The target is the iron-sulfur cluster assembly protein CyaY from Pseudomonadota.

Target sequence: MDEATFLVAAEATMQQLEAAIEMAAEAADVDVDIDLQAGGVLQLTFEDDSQIIINRHAVAREIWVAARSGGFHFRPEGNQWRGTRDGQDLWSMLTTLISQQVGTTLKLIR

Starting nanobody, numbered sequentially along the chain: QVQLVETGGGLVQPGGSLRLSCTASGFTFKDNIMTWYRQAPGKQRELVAVILLDTGETNYTDSVRGRFTISRDNTKNMVYLQMNSLKPEDTAVYYCNVARPSSWGQGTQVTVSS

Modelled complex:
């Protein structure tokens, strides 16, 4: 995948994630500050000031997730984003990380 | 108890350089993530750079990529931000953050003005 195609796909994914996380947080009545920044960063801030950072890396062709439990890397695979270590889906990983951070199950709906 | 202290801010002309330091204590450096953020007056705090302390892997917001370099020295419990080719839009208070447990420094002012 070339850089321009990657950037379009990553941007679309970040916008979809922002919307889905906002809807899931509202549905669960939890307070998550969601900030989609210029430069390819989606930053989540939780009530205890902890953060999950979702960023892109165009050279590596990755979406990078930095969370309390560690760093996770995802590469495009067809229409999906798959973990480079275990093949885990990006949306499934974020559902797990966000649910752990807020202490209740959130459902991210594409 | 976690303590983070940022130093190295100051006044610099456009095109100049500064090196910020974050001295960190009171947490396990291994398996941790450190981040530089910045906040300009009247704006939201934004990510600048991230480093995974174990692997040295880094990432940046696009506006600073190629100009700023985050690095660490695990033996000194320090994280650095080398800022080159500074622009007026880089003017902000710069904060370091550690992810586990989440903690913030008090910040250091960087001002880029002619």
């Amino acid at each position: 995948m070339d850089e321009a195609t990657f950037l379009v796909a990553a941007e679309a994914t970040m916008q979809q994630l922002e919307a889905a996380i906002e809807m899931a947080a509202e549905a669960a009545d939890v307070d998550v500050d969601i900030d989609l920044q210029a430069g390819g960063v989606l930053q989540l801030t939780f009530e205890d000031d902890s953060q999950i950072i979702i960023n892109r890396h165009a050279v590596a062709r990755e979406i990078w997730v930095a969370a309390r439990s560690g760093g996770f890397h995802f590469r495009p695979e067809g229409n999906q984003w798959r973990g480079t270590r275990d093949g885990q889906d990006l949306w499934s990983m974020l559902t797990t990380l966000i649910s752990q951070q807020v202490g209740t199950t959130l459902k991210l709906i594409r | 108890q976690v303590q983070l202290v940022e130093t190295g801010g100051g006044l610099v002309q456009p095109g100049g350089s500064l090196r910020l330091s974050c001295t960190a204590s009171g947490f396990t450096f291994k398996d941790n993530i450190m981040t530089w953020y910045r906040q300009a007056p009247g704006k939201q705090r934004e990510l600048v750079a991230v480093i995974l302390l174990d692997t040295g892997e880094t990432n940046y917001t696009d506006s600073v990529r190629g100009r700023f370099t985050i690095s660490r020295d695990n033996t000194k419990n320090m994280v650095y931000l080398q800022m080159n080719s500074l622009k007026p839009e880089d003017t902000a208070v710069y904060y370091c953050n550690v992810a586990r447990p989440s903690s913030w420094g008090q910040g250091t002012q960087v001002t880029v003005s002619s």

All structures and outcomes described here are model predictions, not experimental measurements.

The first mutant, N32R in the binder's CDR1, is predicted to boost binding. The asparagine has no steady partner, while the arginine just reaches the target's D49. A positive charge may suit this acidic loop, though so faint a contact explains little. The edit is kept.

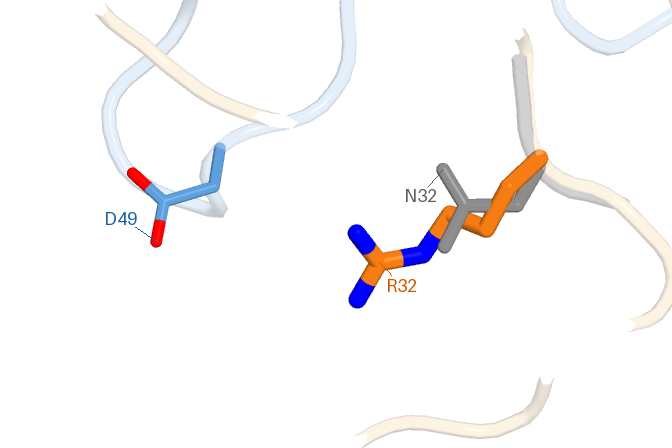
N32R near target D49, with the old binder laid onto the new pose, the old side chain gray, the new one orange and target residues blue. Dashes in these pictures mark polar contacts in a single prediction; the text goes by what most predictions agree on, which may be fewer bonds.

E57D+T58S+A99G is computed to be favorable. In CDR2, shortening residue 57 gives up a hydrogen bond and packing with target W64 for a light touch on G71, and residue 58 remains marginal. In CDR3, glycine loses the alanine's packing against target D49. Meanwhile binder R32 gains a hydrogen bond to the backbone of target D49, and the backbone of binder I33 bonds to target Q51. No single edit can take the credit, and all three are carried forward.

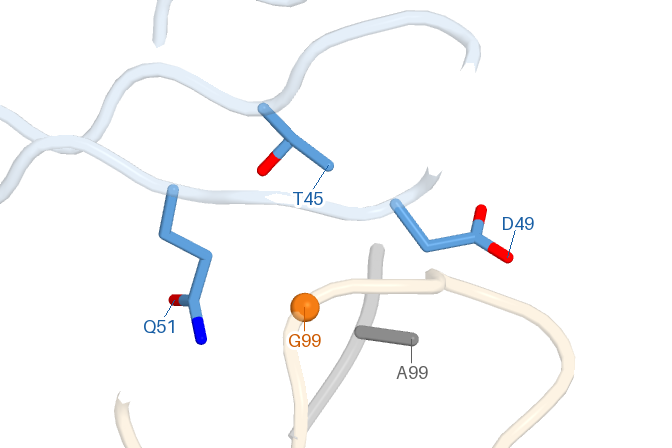
A99G with target T45, D49 and Q51.

N59A, in CDR2, is predicted to diminish binding sharply. Alanine still lies against target W64, as asparagine does, but hydrogen bonds disappear elsewhere, from binder I33 to target Q51 and from binder R65 to target R56. The asparagine may help seat the binder, although the local contacts do not explain so large a loss.

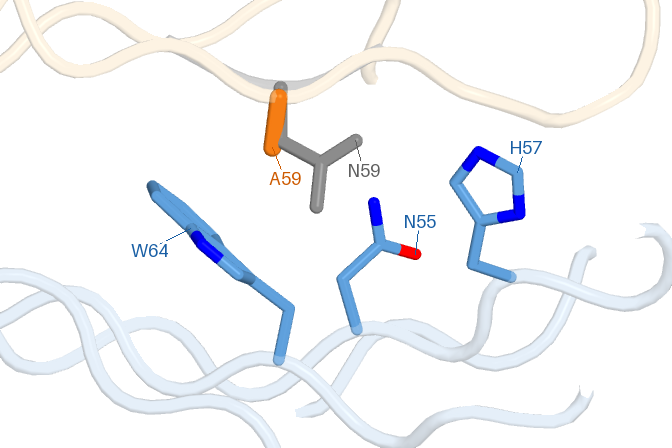
N59A with target N55, H57 and W64.

For L52V, also in CDR2, the computed effect is favorable. Leucine packs against target W64, A66 and G70, whereas valine leaves W64 and covers A66, A67, R68 and G70. A compact nonpolar side chain plausibly fits closer to this stretch, which is rich in small residues. Binder R32 also moves its hydrogen bond to the backbone of target D48 and settles against S50, and binder T35 meets target I53. This mutant becomes the best design so far.

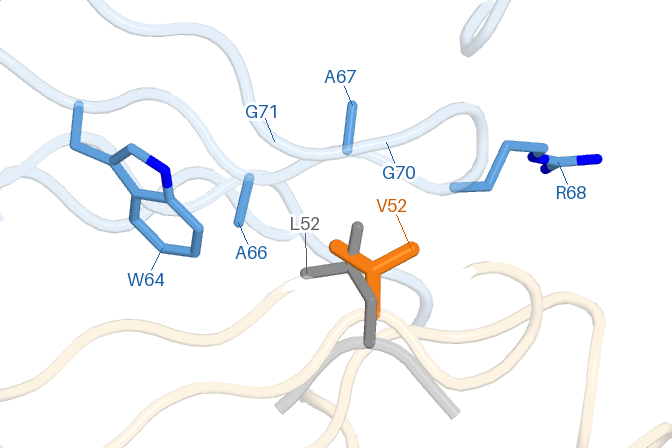
L52V with target W64, A66, A67, R68, G70 and G71.

T55V+N97S+G99K is computed to be unfavorable. Binder residues 55 and 97 only graze the target before and after. The new lysine rests against target D49, but binder R100 loses its packing there, and the bond from binder I33 to target Q51 goes too. The two basic residues may compete for one aspartate, though the edits cannot be separated. None is kept.

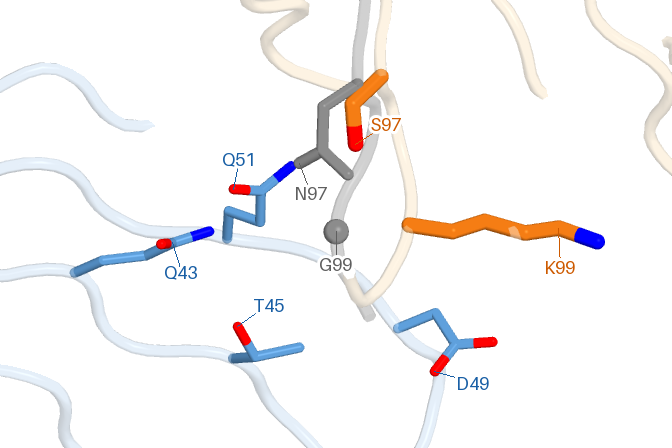
G99K and N97S with target Q43, T45, D49 and Q51.

A large drop in binding is predicted for V50D. This CDR2 valine packs against target I53 and W64, while aspartate leaves both and only brushes N55. Placing a carboxylate at a hydrophobic patch probably costs both the packing and the charged group's contact with water. Valine stays.

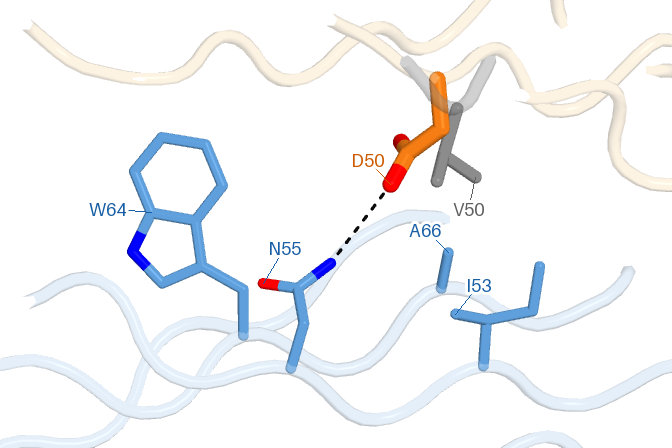
V50D with target I53, N55, W64 and A66.

Restoring the original threonine with S58T is computed to be neutral. Either side chain hardly reaches target W64. Binder N59 gains contact with target H57, while binder V50 and V52 lose some packing, with no net benefit. The design retains serine.

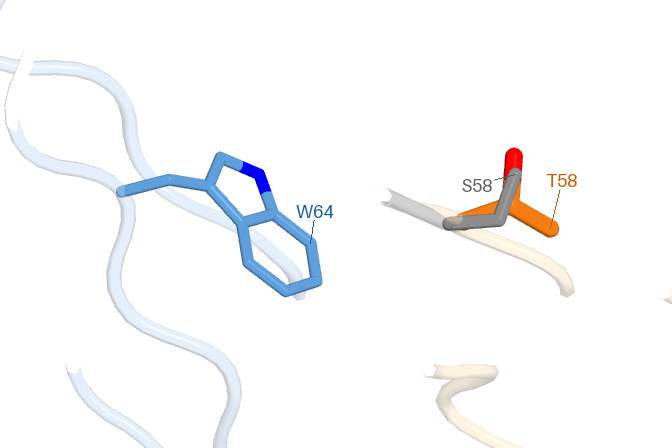
S58T beside target W64.

I33L+D57T+R100K is predicted to diminish binding. Leucine preserves the contacts of binder I33 and adds target I53. Threonine, however, loses the aspartate's hydrogen bond to the backbone of target G71, and lysine touches target T45 without the arginine's salt bridge to D49. Either polar loss could matter, and the set is dropped.

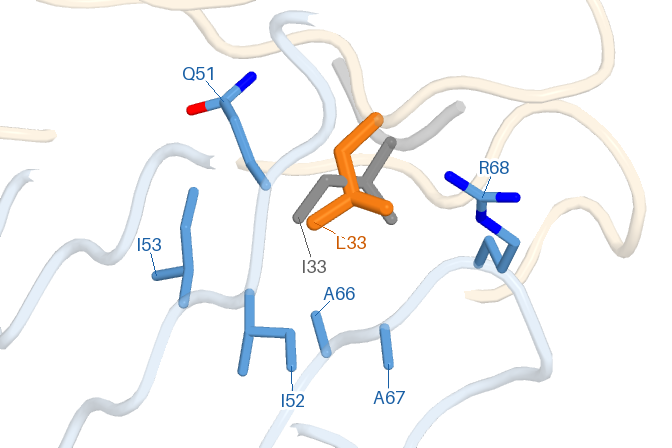
I33L with target Q51, I52, I53 and A66 to R68.

R100K alone leaves predicted binding about the same. Here lysine does form the salt bridge with target D49 and adds a backbone hydrogen bond to it, while giving up T45. Either positive side chain seems able to serve this loop, and arginine remains.

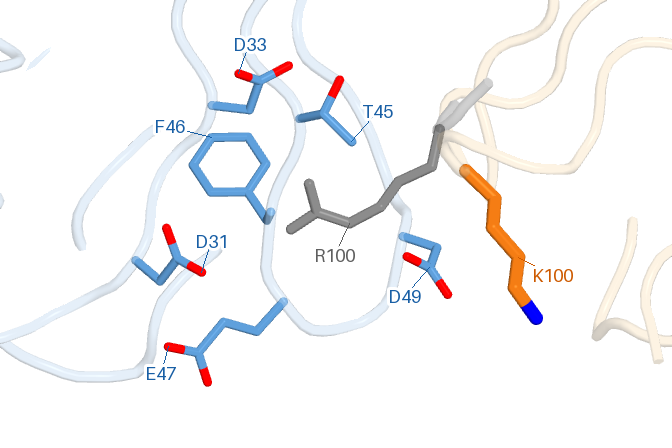
R100K with target T45, D49 and nearby acidic residues.

I33L by itself is likewise computed to be neutral, and is not adopted. Leucine keeps the packing on target Q51, A66 and A67 and extends it to I52 and I53, but the backbone bond to Q51 is lost, as is the contact of binder T35 with I53. Since I33L and R100K are each tolerated, the loss in their triple mutant likely comes from D57T or from the combination.

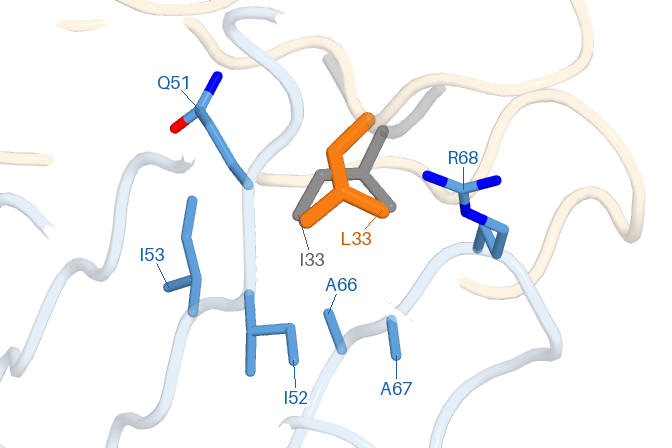
I33L alone, with target Q51, I52, I53 and A66 to R68.

T35Y, in CDR1, is computed to be strongly unfavorable. Tyrosine keeps the threonine's contact with target I53 and even adds hydrogen bonds to Q43 and Q51. Yet binder R32 loses its hold on target D48 and S50, and binder I33 its bond to Q51. The bulky ring may push the neighboring CDR1 residues out of place, so new hydrogen bonds need not mean a better design. Threonine stays.

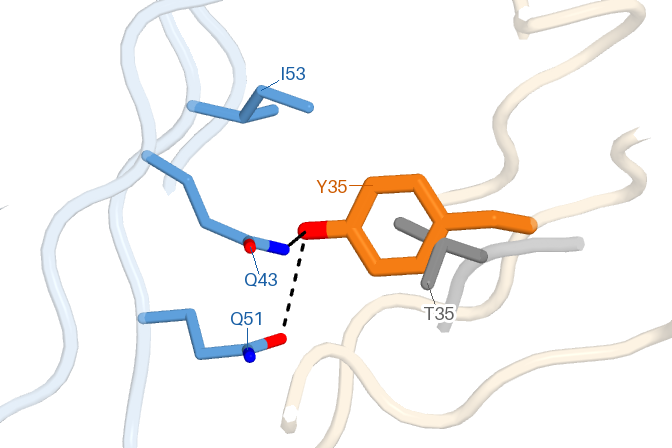
T35Y with target Q43, Q51 and I53.

With N97Q, predicted binding is essentially unchanged. The longer CDR3 side chain turns a glancing contact with target Q43 into a hydrogen bond, and the backbone of binder G99 bonds to target Q51. Binder R32 and I33 lose their hydrogen bonds, so gains and losses may cancel. The edit is set aside.

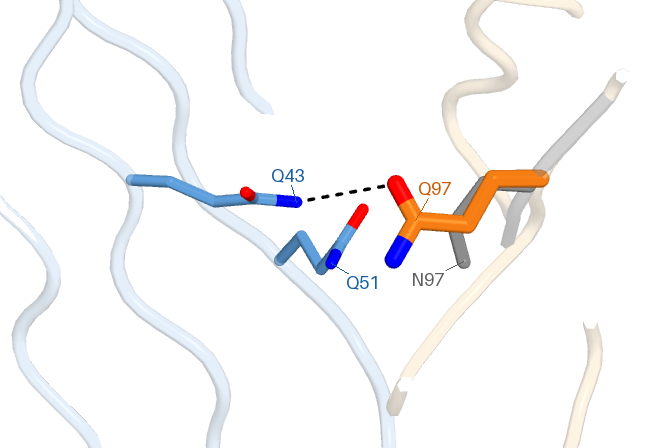
N97Q with target Q43 and Q51.

D54W makes no appreciable difference to predicted binding and is not kept. The CDR2 aspartate only skims target R68, and tryptophan only skims R68 and S69. Tolerance of so different a side chain suggests a position at the rim of the interface.

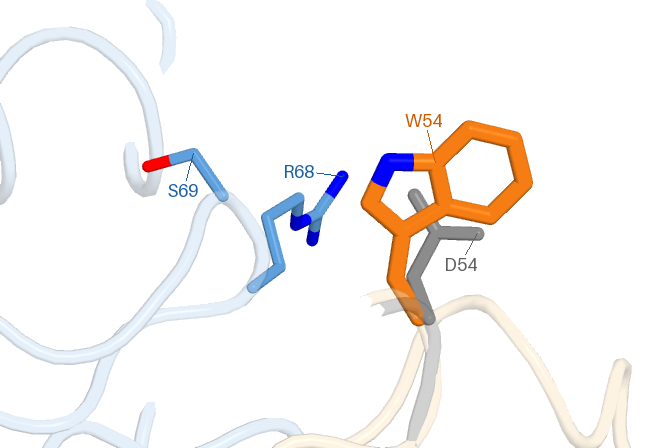
D54W near target R68 and S69.

I33F+T35I+D57N is predicted to diminish binding greatly. The pose shifts. Phenylalanine packs against target I53, A66 and A67 but loses Q51, isoleucine at 35 stays on I53, and residue 57 moves from target G71 to H73. Binder R32 also leaves target D48 and S50. Added bulk in CDR1 could be responsible, but no edit is isolated, and all are discarded.

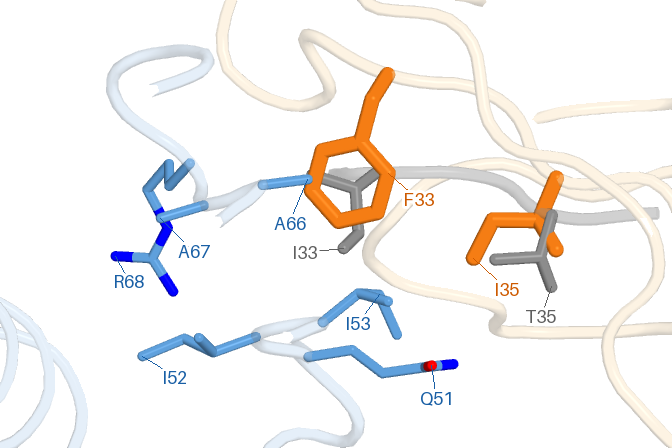
I33F and T35I with target Q51, I52, I53 and A66 to R68.

The computed effect of V52T is unfavorable. Threonine keeps target A66 and G70 and picks up W64, but loses A67 and R68. It is nearly the shape of valine, with a hydroxyl replacing one methyl, which suggests that nonpolar character matters here as well as size. Valine is retained.

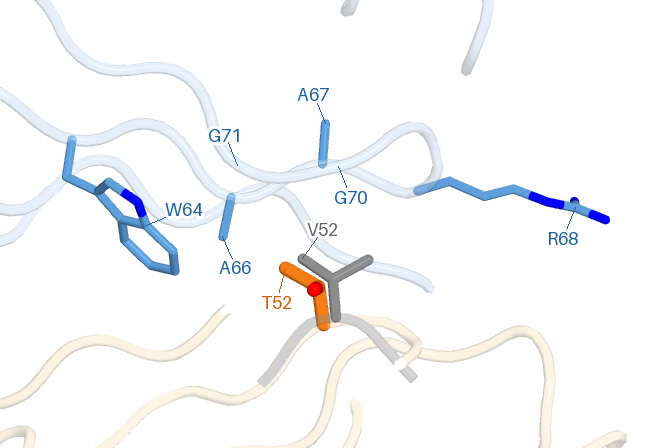
V52T with target W64, A66, A67, R68, G70 and G71.

Returning to glutamate with D57E is computed to be neutral. Like aspartate, it hydrogen bonds to the backbone of target G71, and it also packs against G70 and forms a salt bridge with R85. The extra bridge brings no evident gain, perhaps because binder V52 loses target A67. Aspartate stays.

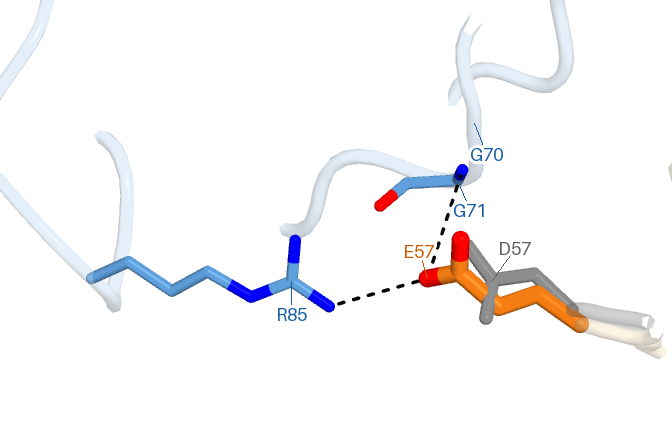
D57E with target G70, G71 and R85.

V52A+D57T+R100S is computed to be highly unfavorable. The complex cannot be placed with confidence, so there are no new contacts to read. The edits shrink the valine that covers target A66 to R68 and remove the side chains that bond to G71 and D49, but their shares of the loss are unknown. None is carried forward.

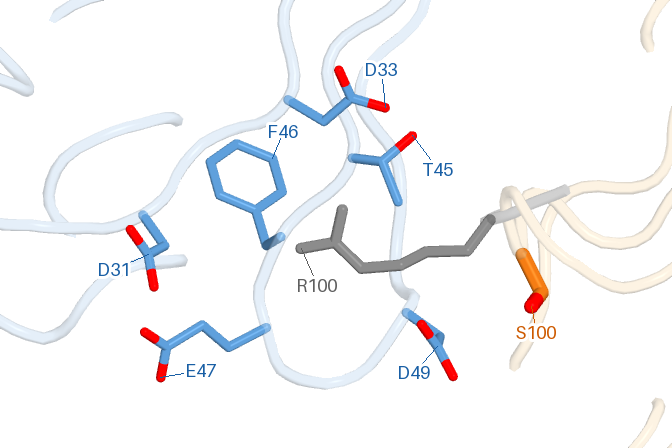
R100S with target T45, D49 and nearby acidic residues.

I33Q is predicted to diminish binding. Glutamine hydrogen bonds to the backbone of target Q51 and A66 and still lies against A66 and A67, but lacks the isoleucine's packing on Q51. Binder R32, T35 and V52 each lose a contact too. Given that leucine is tolerated, the site appears to prefer an aliphatic side chain, and isoleucine remains.

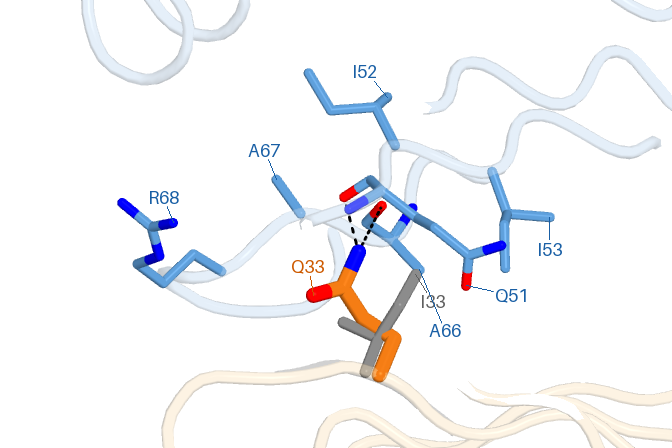
I33Q with target Q51, I52, I53 and A66 to R68.

For V52Y, predicted binding falls steeply, and the edit is dropped. No reliable pose emerges. An aromatic ring is probably too large for the space valine fills against target A66 to G70, in keeping with valine also outperforming leucine.

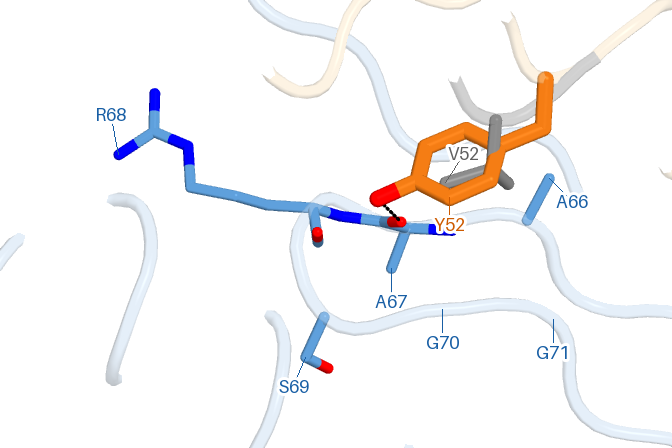
V52Y with target A66 to G71.

The best design overall carries N32R+L52V+E57D+T58S+A99G. It is predicted to bind far better than the starting nanobody, with a confidently modelled interface.

Final sequence: QVQLVETGGGLVQPGGSLRLSCTASGFTFKDRIMTWYRQAPGKQRELVAVIVLDTGDSNYTDSVRGRFTISRDNTKNMVYLQMNSLKPEDTAVYYCNVGRPSSWGQGTQVTVSS

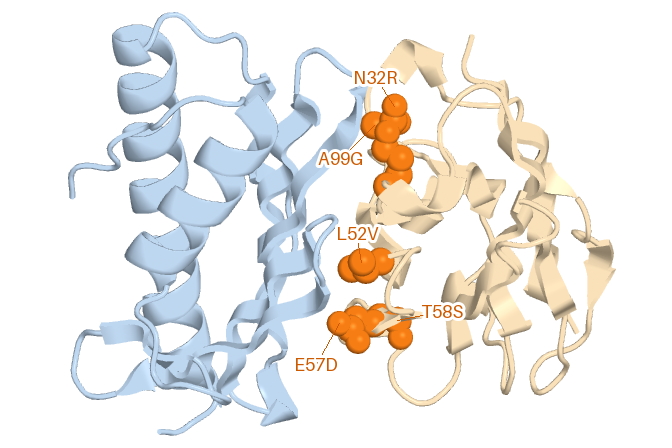
The final complex, with the target pale blue, the binder pale orange and the side chains that differ from the start as orange spheres.

Against this target, the predictions favor modestly sized nonpolar side chains at the center of the interface. These are valine at binder position 50 against target I53 and W64, valine at 52 against A66, A67, R68 and G70, and isoleucine or leucine at 33 against Q51, A66 and A67. Beside them, the predictions prefer threonine to tyrosine at binder position 35, and asparagine to alanine at 59.

Around this center they favor arginine at binder position 32 and arginine or lysine at 100, facing the target's acidic D48 and D49 loop, with aspartate or glutamate at 57 bonding to the backbone of target G71. Binder framework residues Y37, L47, D62 and R65 complete the modelled interface, meeting target Q37 and Q43, V41, R56 and H57 respectively, though none was varied. Binder positions 54, 58 and 97 tolerate the single changes tried. What the predictions argue against is an aromatic ring at 35 or 52, a negative charge at 50, and a polar side chain at 33 or 52, even where the substitution adds hydrogen bonds.